# Mutating a nanobody against YbaK

The target is YbaK, a Cys-tRNA(Pro)/Cys-tRNA(Cys) deacylase from Planctomycetota, or possibly one domain of it. The site spans helices, strands and loops, mixing hydrophobic patches with charged side chains.

Target sequence: MKIQEYLEQHGVSYQRHEHAPAYTAQEVAAEEHVSGNMLAKGVLVKADEDFVLCVLPASFKLDMEKVGQALKARRVRLADENELARCFPDAEVGAEPPFGSLYNLSTLVDRHLADNAEIVFQSGSHREVIRMHYADYASLVRPQVIDLAVRAC

Starting nanobody: QVQLVESGGGLVQAGGSLRLSCAASGSTSGILIMGWYRQAPGKQRELVAAITSRGKTDYADSVKGRFTISRGNAKNTVYLQMNSLSVEDTAVYYCAAYAYDGGYGGYGAGSHLYWGQGTQVTVSS

Predicted starting complex, target first:
Amino acid sequence: MKIQEYLEQHGVSYQRHEHAPAYTAQEVAAEEHVSGNMLAKGVLVKADEDFVLCVLPASFKLDMEKVGQALKARRVRLADENELARCFPDAEVGAEPPFGSLYNLSTLVDRHLADNAEIVFQSGSHREVIRMHYADYASLVRPQVIDLAVRAC
Amino acid sequence: QVQLVESGGGLVQAGGSLRLSCAASGSTSGILIMGWYRQAPGKQRELVAAITSRGKTDYADSVKGRFTISRGNAKNTVYLQMNSLSVEDTAVYYCAAYAYDGGYGGYGAGSHLYWGQGTQVTVSS
Repeated sequence: MKIQEYLEQHGVSYQRHEHAPAYTAQEVAAEEHVSGNMLAKGVLVKADEDFVLCVLPASFKLDMEKVGQALKARRVRLADENELARCFPDAEVGAEPPFGSLYNLSTLVDRHLADNAEIVFQSGSHREVIRMHYADYASLVRPQVIDLAVRAC
Repeated sequence: QVQLVESGGGLVQAGGSLRLSCAASGSTSGILIMGWYRQAPGKQRELVAAITSRGKTDYADSVKGRFTISRGNAKNTVYLQMNSLSVEDTAVYYCAAYAYDGGYGGYGAGSHLYWGQGTQVTVSS
């Protein structure tokens, strides 16, 4: 199911914007004229036997030690390309929506993302973003909100 | 930890062709997308072409039909074939790689963009 259909099924207001191809969070932020603080990126990790989606602002880097501590995991690593494709079969590689509830993934959200009234993220395409209220995102995804990132230098 | 090395730049007459190469080394298994950007004097860096690990290509409108991005057999090399060059194509061309490799046990997880040092392409009229 595409993210747009999912949001419509749940009666969630959102805006959809198409843009020229963009392959980094920073490029998307520039195309959309938004701060990297409100652009949500998802990082799929494998914590022991489980996949977990870590969602954070584009202006931040994921801290794997904080993730491991929060999950009480012995080992935490990034998912590889094949694992990404399995978890997000309908998304272009690198454009995976940060929507764990749609993809049946447990989700951690960095607390700094929750400071935004609205968030922007890629819809599964390098040419398209969705903008929505953070409160609606959190209501659908029901993430654990923690400190899991550090600001990118 | 990806290093990118471009080659193939130079001076060419308008209407001519040039082929750029970019070789990635280091921790290349996490590279999901490779591409070419360019920056002309006084302009911002712009995307020229990209190719995903699954073979999907995309191009800036200004180069469609003239430029072709392709990947080498080992996935660690990308090429940009540039045909029908004009003076407006004069720029420094940068190879870029989008890698899902954020420091095992450290900072910088997730999507990183690595850049080459750039190669000059100059098109004379």

Every structure and binding effect described here is computed rather than measured. Numbering runs sequentially along each chain, without an antibody scheme. All mutations are in the binder, and each mutant is built on and compared with the running best, initially the starting nanobody.

## 1. Asp101Ile

Problem: Asp101, in CDR3, grazes target Leu78. Is predicted binding weaker or stronger with Asp101Ile?

Solution: Neither, so Asp101 stays. Isoleucine also only grazes Leu78, probably too lightly for its hydrophobicity to matter.

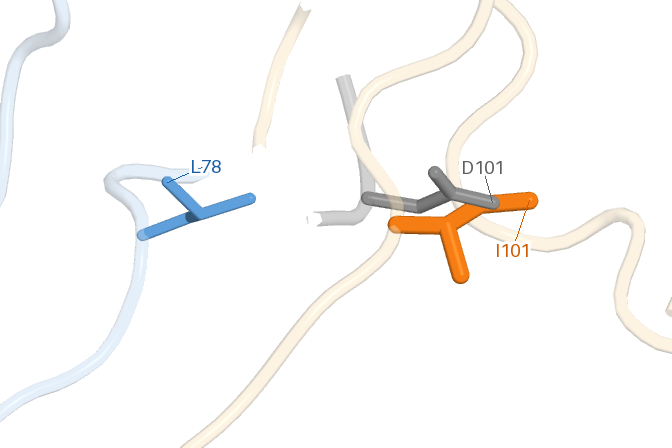
Asp101Ile beside target Leu78, with the old side chain gray, the new one orange and the target blue. Throughout, dashed lines are the polar contacts of just the one model drawn; the discussion ignores those that don't recur across predictions.

## 2. Tyr98Leu

Problem: Tyr98, in CDR3, rests against target Gly94. Is Tyr98Leu good or bad for modelled binding?

Solution: Good, and it joins the running best. Leucine just brushes target Tyr23, while binder Leu32 gains contact with target Leu84. The smaller side chain may let neighbouring surfaces settle together.

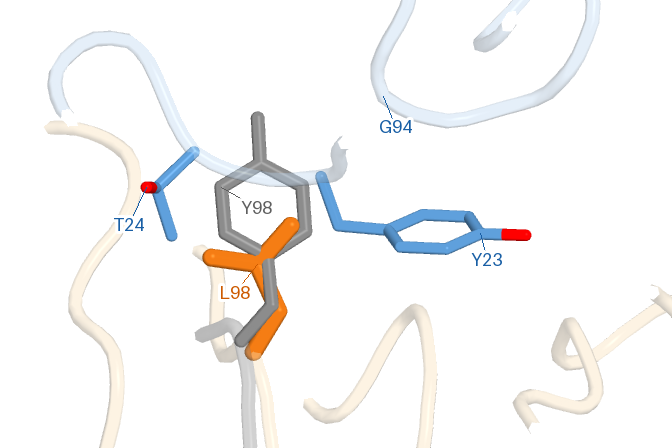
Tyr98Leu with target Tyr23, Thr24 and Gly94.

## 3. Tyr107Gly

Problem: Tyr107, in CDR3, lies against target Val150. Is the computed effect of Tyr107Gly on affinity enhancing, neutral or detrimental?

Solution: Detrimental, so tyrosine stays. Glycine scarcely reaches target Lys61, and losing the ring's hydrophobic contact with Val150 is the likely cost in this pose.

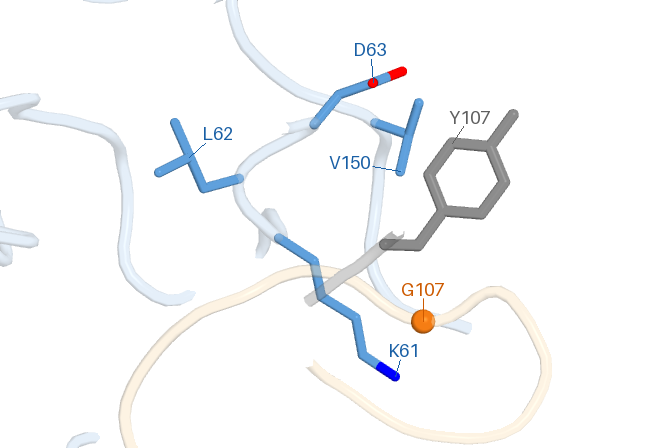
Tyr107Gly with target Lys61, Leu62, Asp63 and Val150.

## 4. Arg54Leu

Problem: Arg54, in CDR2, lightly touches target Glu81 and Ala85. Does the Arg54Leu mutant gain or lose predicted affinity?

Solution: It loses a great deal, and arginine is kept. Leucine skims the same helical residues and target Asn82. Positive charge probably suits the acidic Glu81 even without close contact.

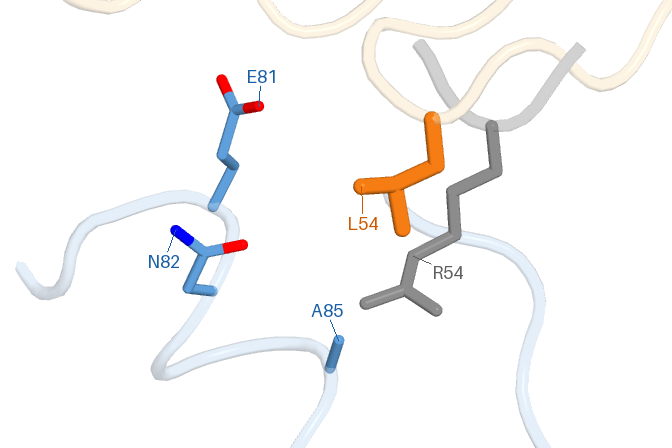
Arg54Leu with target Glu81, Asn82 and Ala85.

## 5. Gly110Ser

Problem: Gly110, in CDR3, sits just within reach of target Val43 and Leu78. Is the Gly110Ser mutant predicted to bind more strongly?

Solution: No, it appears comparable, and glycine remains. The binder shifts, with serine grazing target Lys41 and Lys61 and binder Arg54 meeting target Val93, apparently for no net benefit.

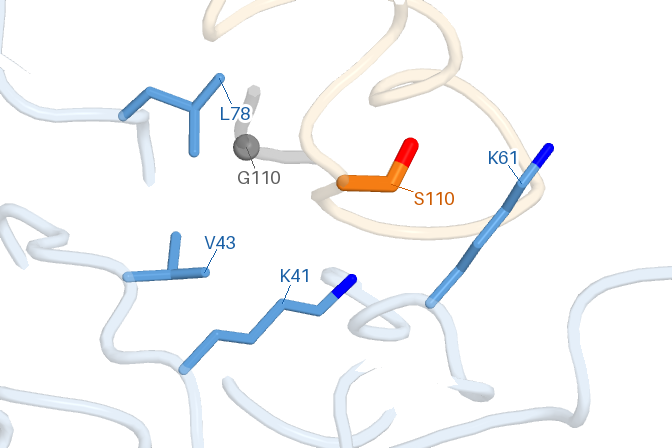
Gly110Ser with target Lys41, Val43, Lys61 and Leu78.

## 6. Lys56Ile

Problem: Lys56, in CDR2, lies against target Glu92 and forms a salt bridge with it. Is modelled binding weaker or stronger with Lys56Ile?

Solution: Weaker, so lysine stays. Isoleucine finds no lasting contact, and binder Leu32 parts from target Leu84. The missing charge pair is a likely cause.

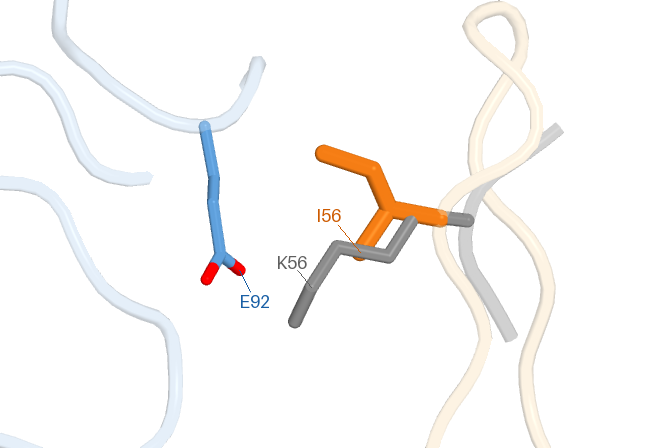
Lys56Ile with target Glu92.

## 7. Leu32Asn

Problem: Leu32, in CDR1, nestles among target Glu81, Leu84 and Val93. Is Leu32Asn good or bad for predicted binding?

Solution: Very bad, and leucine is retained. The mutant cannot be placed reliably on the target, so its contacts are unknown. Asparagine is similar in size, but its polar amide probably suits this largely hydrophobic patch poorly.

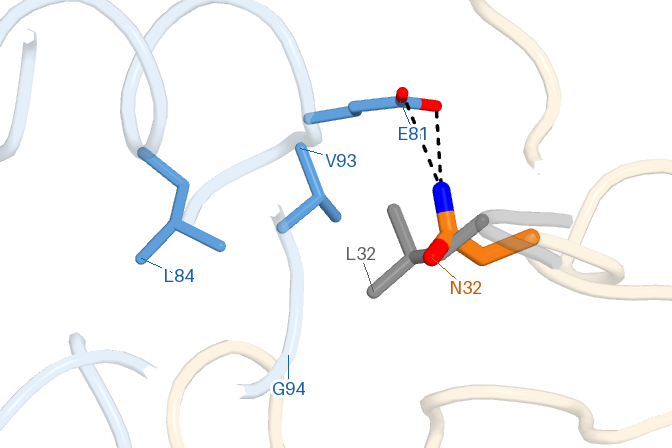
Leu32Asn with target Glu81, Leu84, Val93 and Gly94.

## 8. Tyr100Ser

Problem: Tyr100, in CDR3, contacts target Val43, Leu78 and Leu84 and hydrogen-bonds to the backbone of target Leu44. Would you class the computed effect of Tyr100Ser as enhancing, neutral or detrimental?

Solution: Strongly detrimental, so the running best stands. Serine holds no stable contact, the binder moves, and its Leu32 leaves target Leu84. Serine is probably too short to reach this surface.

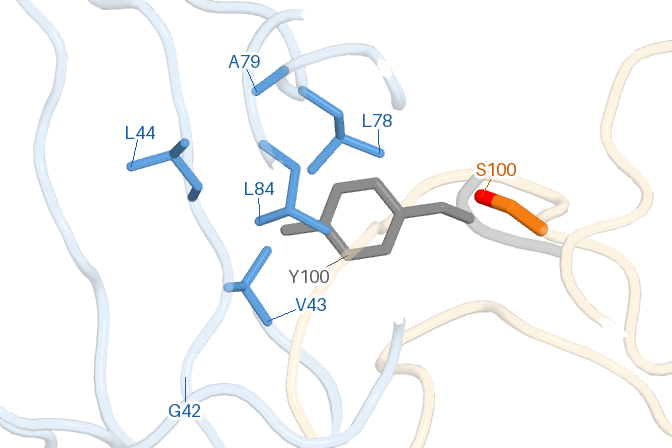
Tyr100Ser with target Val43, Leu44, Leu78 and Leu84.

## 9. Ser111Asp

Problem: Ser111, in CDR3, has no consistent partner on the target. Does the Ser111Asp mutant gain or lose modelled affinity?

Solution: It gains affinity in the prediction and becomes the running best. Aspartate has no consistent partner either, but the pose changes: binder Arg54 meets target Val93, and binder Tyr100 leaves target Val43. These contacts do not clearly explain the gain.

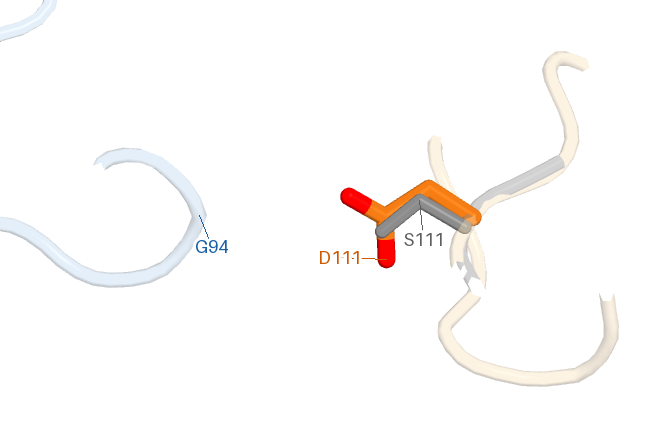
Ser111Asp with target Gly94.

## 10. Tyr107Gly

Problem: In the running best, binder Tyr107 now only brushes target Lys61. Is Tyr107Gly predicted to strengthen binding on this background?

Solution: No, it appears comparable, and tyrosine stays. Glycine skims target Val43, Lys61 and Leu62. The ring has already left target Val150, which may be why the same mutation is now harmless.

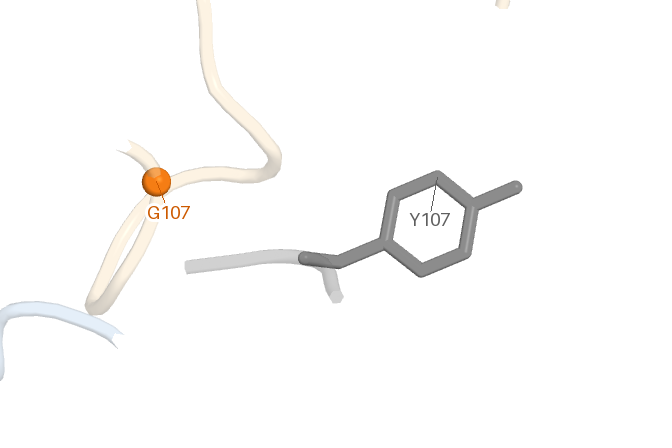
Tyr107Gly, with the old binder laid onto the new pose and no target residue near enough to draw.

## 11. Tyr100Arg

Problem: Binder Tyr100 now touches target Leu78, Ala79 and Leu84, keeping its hydrogen bond to the Leu44 backbone. Is computed binding weaker or stronger with Tyr100Arg?

Solution: Stronger, and the mutation is carried forward. Arginine sits near target Lys41, a normally unfavorable pairing of like charges. The gain may instead come from the accompanying shift: binder Ala109 forms a backbone-to-backbone hydrogen bond with target Leu62 and contacts target Met64, while binder Arg54 reaches target Ala85.

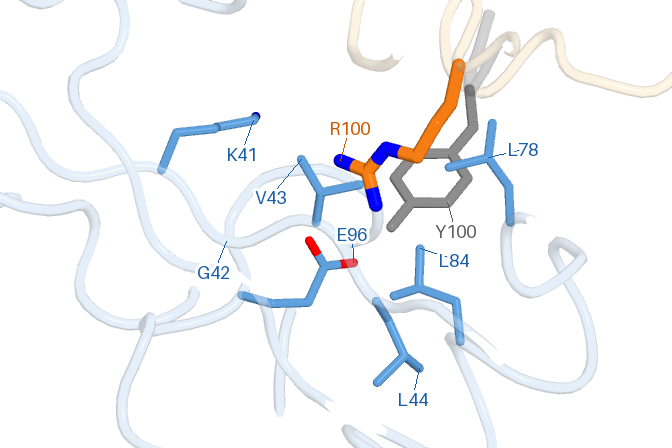
Tyr100Arg with target Lys41, Leu44, Leu78, Leu84 and Glu96.

## 12. Lys56Arg

Problem: Binder Lys56 still forms its salt bridge with target Glu92. Is Lys56Arg good or bad for predicted binding?

Solution: Very bad, so lysine remains. Arginine keeps the bridge, but binder Ser53 loses packing against target Glu81, binder Arg54 leaves target Val93, and binder Asp111 loses a backbone hydrogen bond to target Lys61. Charge alone seems insufficient, and the bulkier tip may disturb the wider fit.

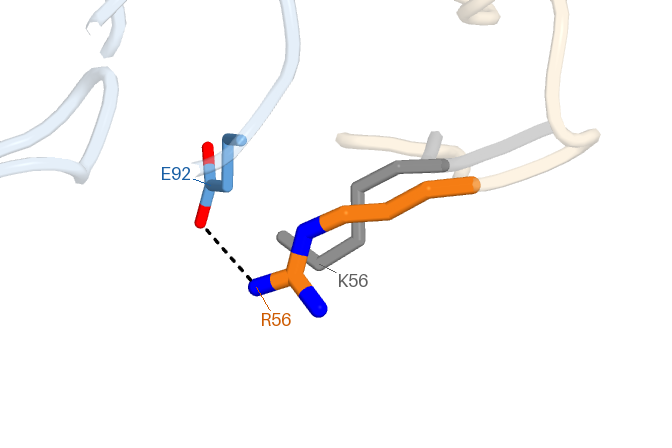
Lys56Arg with target Glu92.

## 13. His112Tyr

Problem: His112, in CDR3, leans on target Lys61. Is His112Tyr enhancing, neutral or detrimental for modelled affinity?

Solution: Strongly detrimental, and histidine is kept. Tyrosine makes no lasting contact. Binder Ile33 gains target Val93 and His126, but binder Ser53 and Arg54 lose packing. The larger ring may not fit beside Lys61.

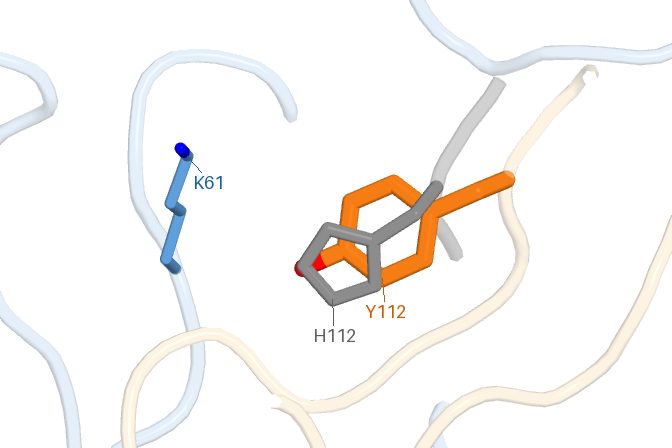
His112Tyr with target Lys61.

## 14. Arg100Phe

Problem: Binder Arg100 lies near the like charge of target Lys41. Does the Arg100Phe mutant gain or lose predicted affinity?

Solution: It loses, so arginine stays. Phenylalanine finds no stable partner and the binder shifts. Despite new contacts elsewhere in CDR3, binder Ala109 loses target Leu62 and Met64, which probably outweighs any relief from repulsion.

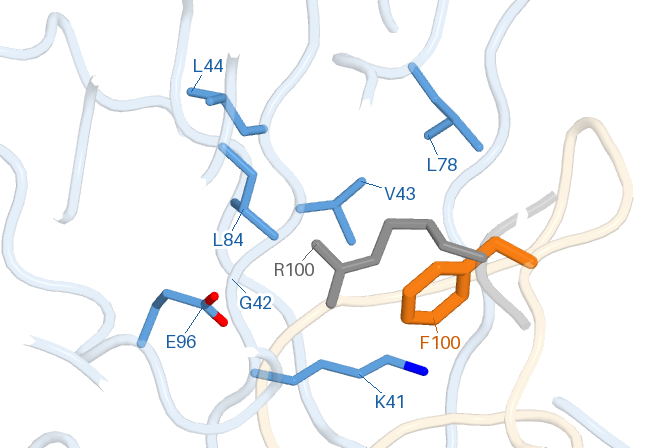
Arg100Phe with target Lys41, Leu78, Leu84 and Glu96.

## 15. Arg100Trp

Problem: Arg100Trp puts a larger aromatic group in place of the arginine near target Lys41. Is this mutant predicted to bind more strongly?

Solution: No, it appears to bind far more weakly and is set aside. Tryptophan contacts target Leu78 and hydrogen-bonds to the backbone of target Ala79. However, the binder moves, losing its Ala109 hydrogen bond and some Ser53 and Arg54 packing. Local gains seem to come at the expense of the overall fit.

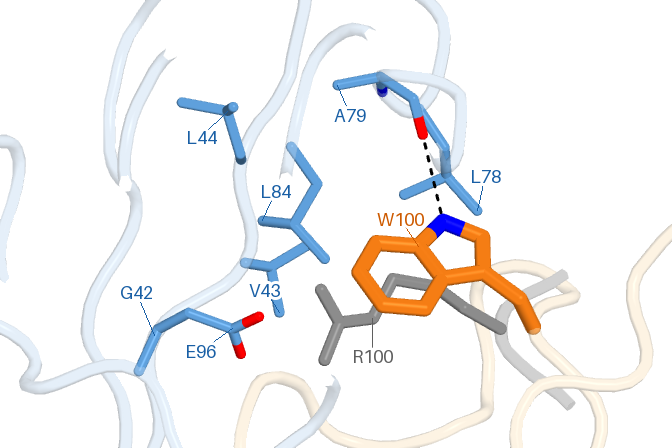
Arg100Trp with target Leu78, Ala79 and Leu84.

## 16. Ser53Gly

Problem: Ser53, in CDR2, sits against target Glu81 and hydrogen-bonds to it. Is computed binding weaker or stronger with Ser53Gly?

Solution: Much weaker, so serine stays. Glycine bonds to Glu81 through its backbone, but the pose changes and contacts with target Pro21, Met64 and Val93 are lost. The serine hydroxyl may help hold CDR2 in position.

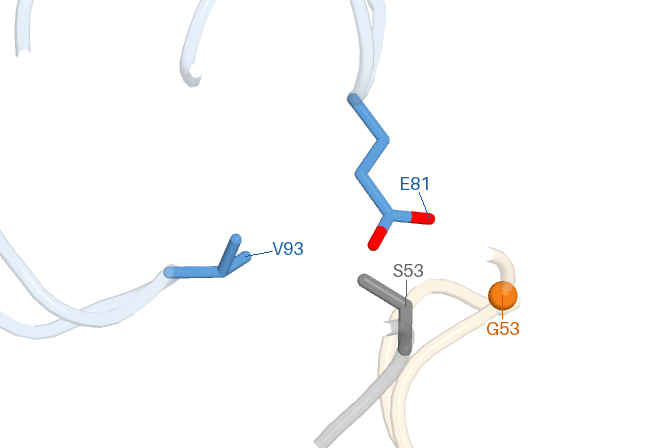
Ser53Gly with target Glu81 and Val93.

## 17. Asp111Leu

Problem: Binder Asp111 now forms a salt bridge with target Lys41 and a backbone hydrogen bond to target Lys61. Is Asp111Leu good or bad for modelled binding?

Solution: Very bad, and aspartate is retained. Leucine has no lasting contact, and binder Ala109 loses its bond to target Leu62. A negative charge probably anchors this stretch beside the target's lysines.

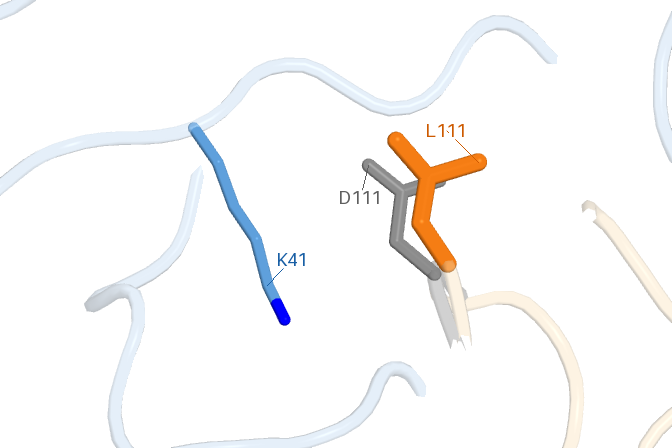
Asp111Leu with target Lys41.

## What the predictions favor

The best design overall is Tyr98Leu + Tyr100Arg + Ser111Asp. It is predicted to bind far better than the starting nanobody, with a confidently modelled interface.

Final sequence: QVQLVESGGGLVQAGGSLRLSCAASGSTSGILIMGWYRQAPGKQRELVAAITSRGKTDYADSVKGRFTISRGNAKNTVYLQMNSLSVEDTAVYYCAALARDGGYGGYGAGDHLYWGQGTQVTVSS

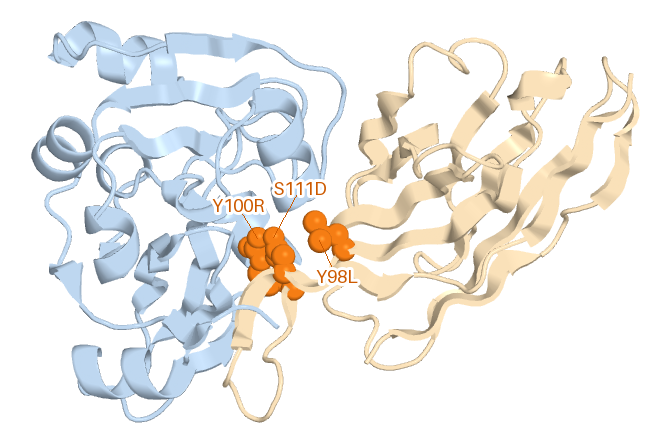
The final complex, with the target pale blue, the binder pale orange and side chains that differ from the start as orange spheres.

In the binder's CDR1 and CDR2, the predictions favor hydrophobic Leu32 against target Leu84 and Val93, the Ser53 hydroxyl and positive Arg54 at target Glu81, and specifically lysine at 56 for target Glu92. Binder Ile33, Tyr37, Leu47 and Asp58 add contacts around target Pro21, Tyr23, Glu27 and Arg127, though no mutant tests them.

In CDR3, they favor leucine over tyrosine at 98, acidic Asp111 beside target Lys41, and compact His112 on target Lys61. Arginine fares best of the residues tried at 100, apparently by supporting a pose that pairs the backbones of binder Ala109 and target Leu62.

The predictions argue against a polar amide at binder position 32, glycine at 53, serine at 100, and hydrophobic replacements for the charges at 54, 56, 100 and 111. Even seemingly conservative enlargements at 56 and 112 fare poorly, so a side chain is best judged by the whole interface it leaves in place.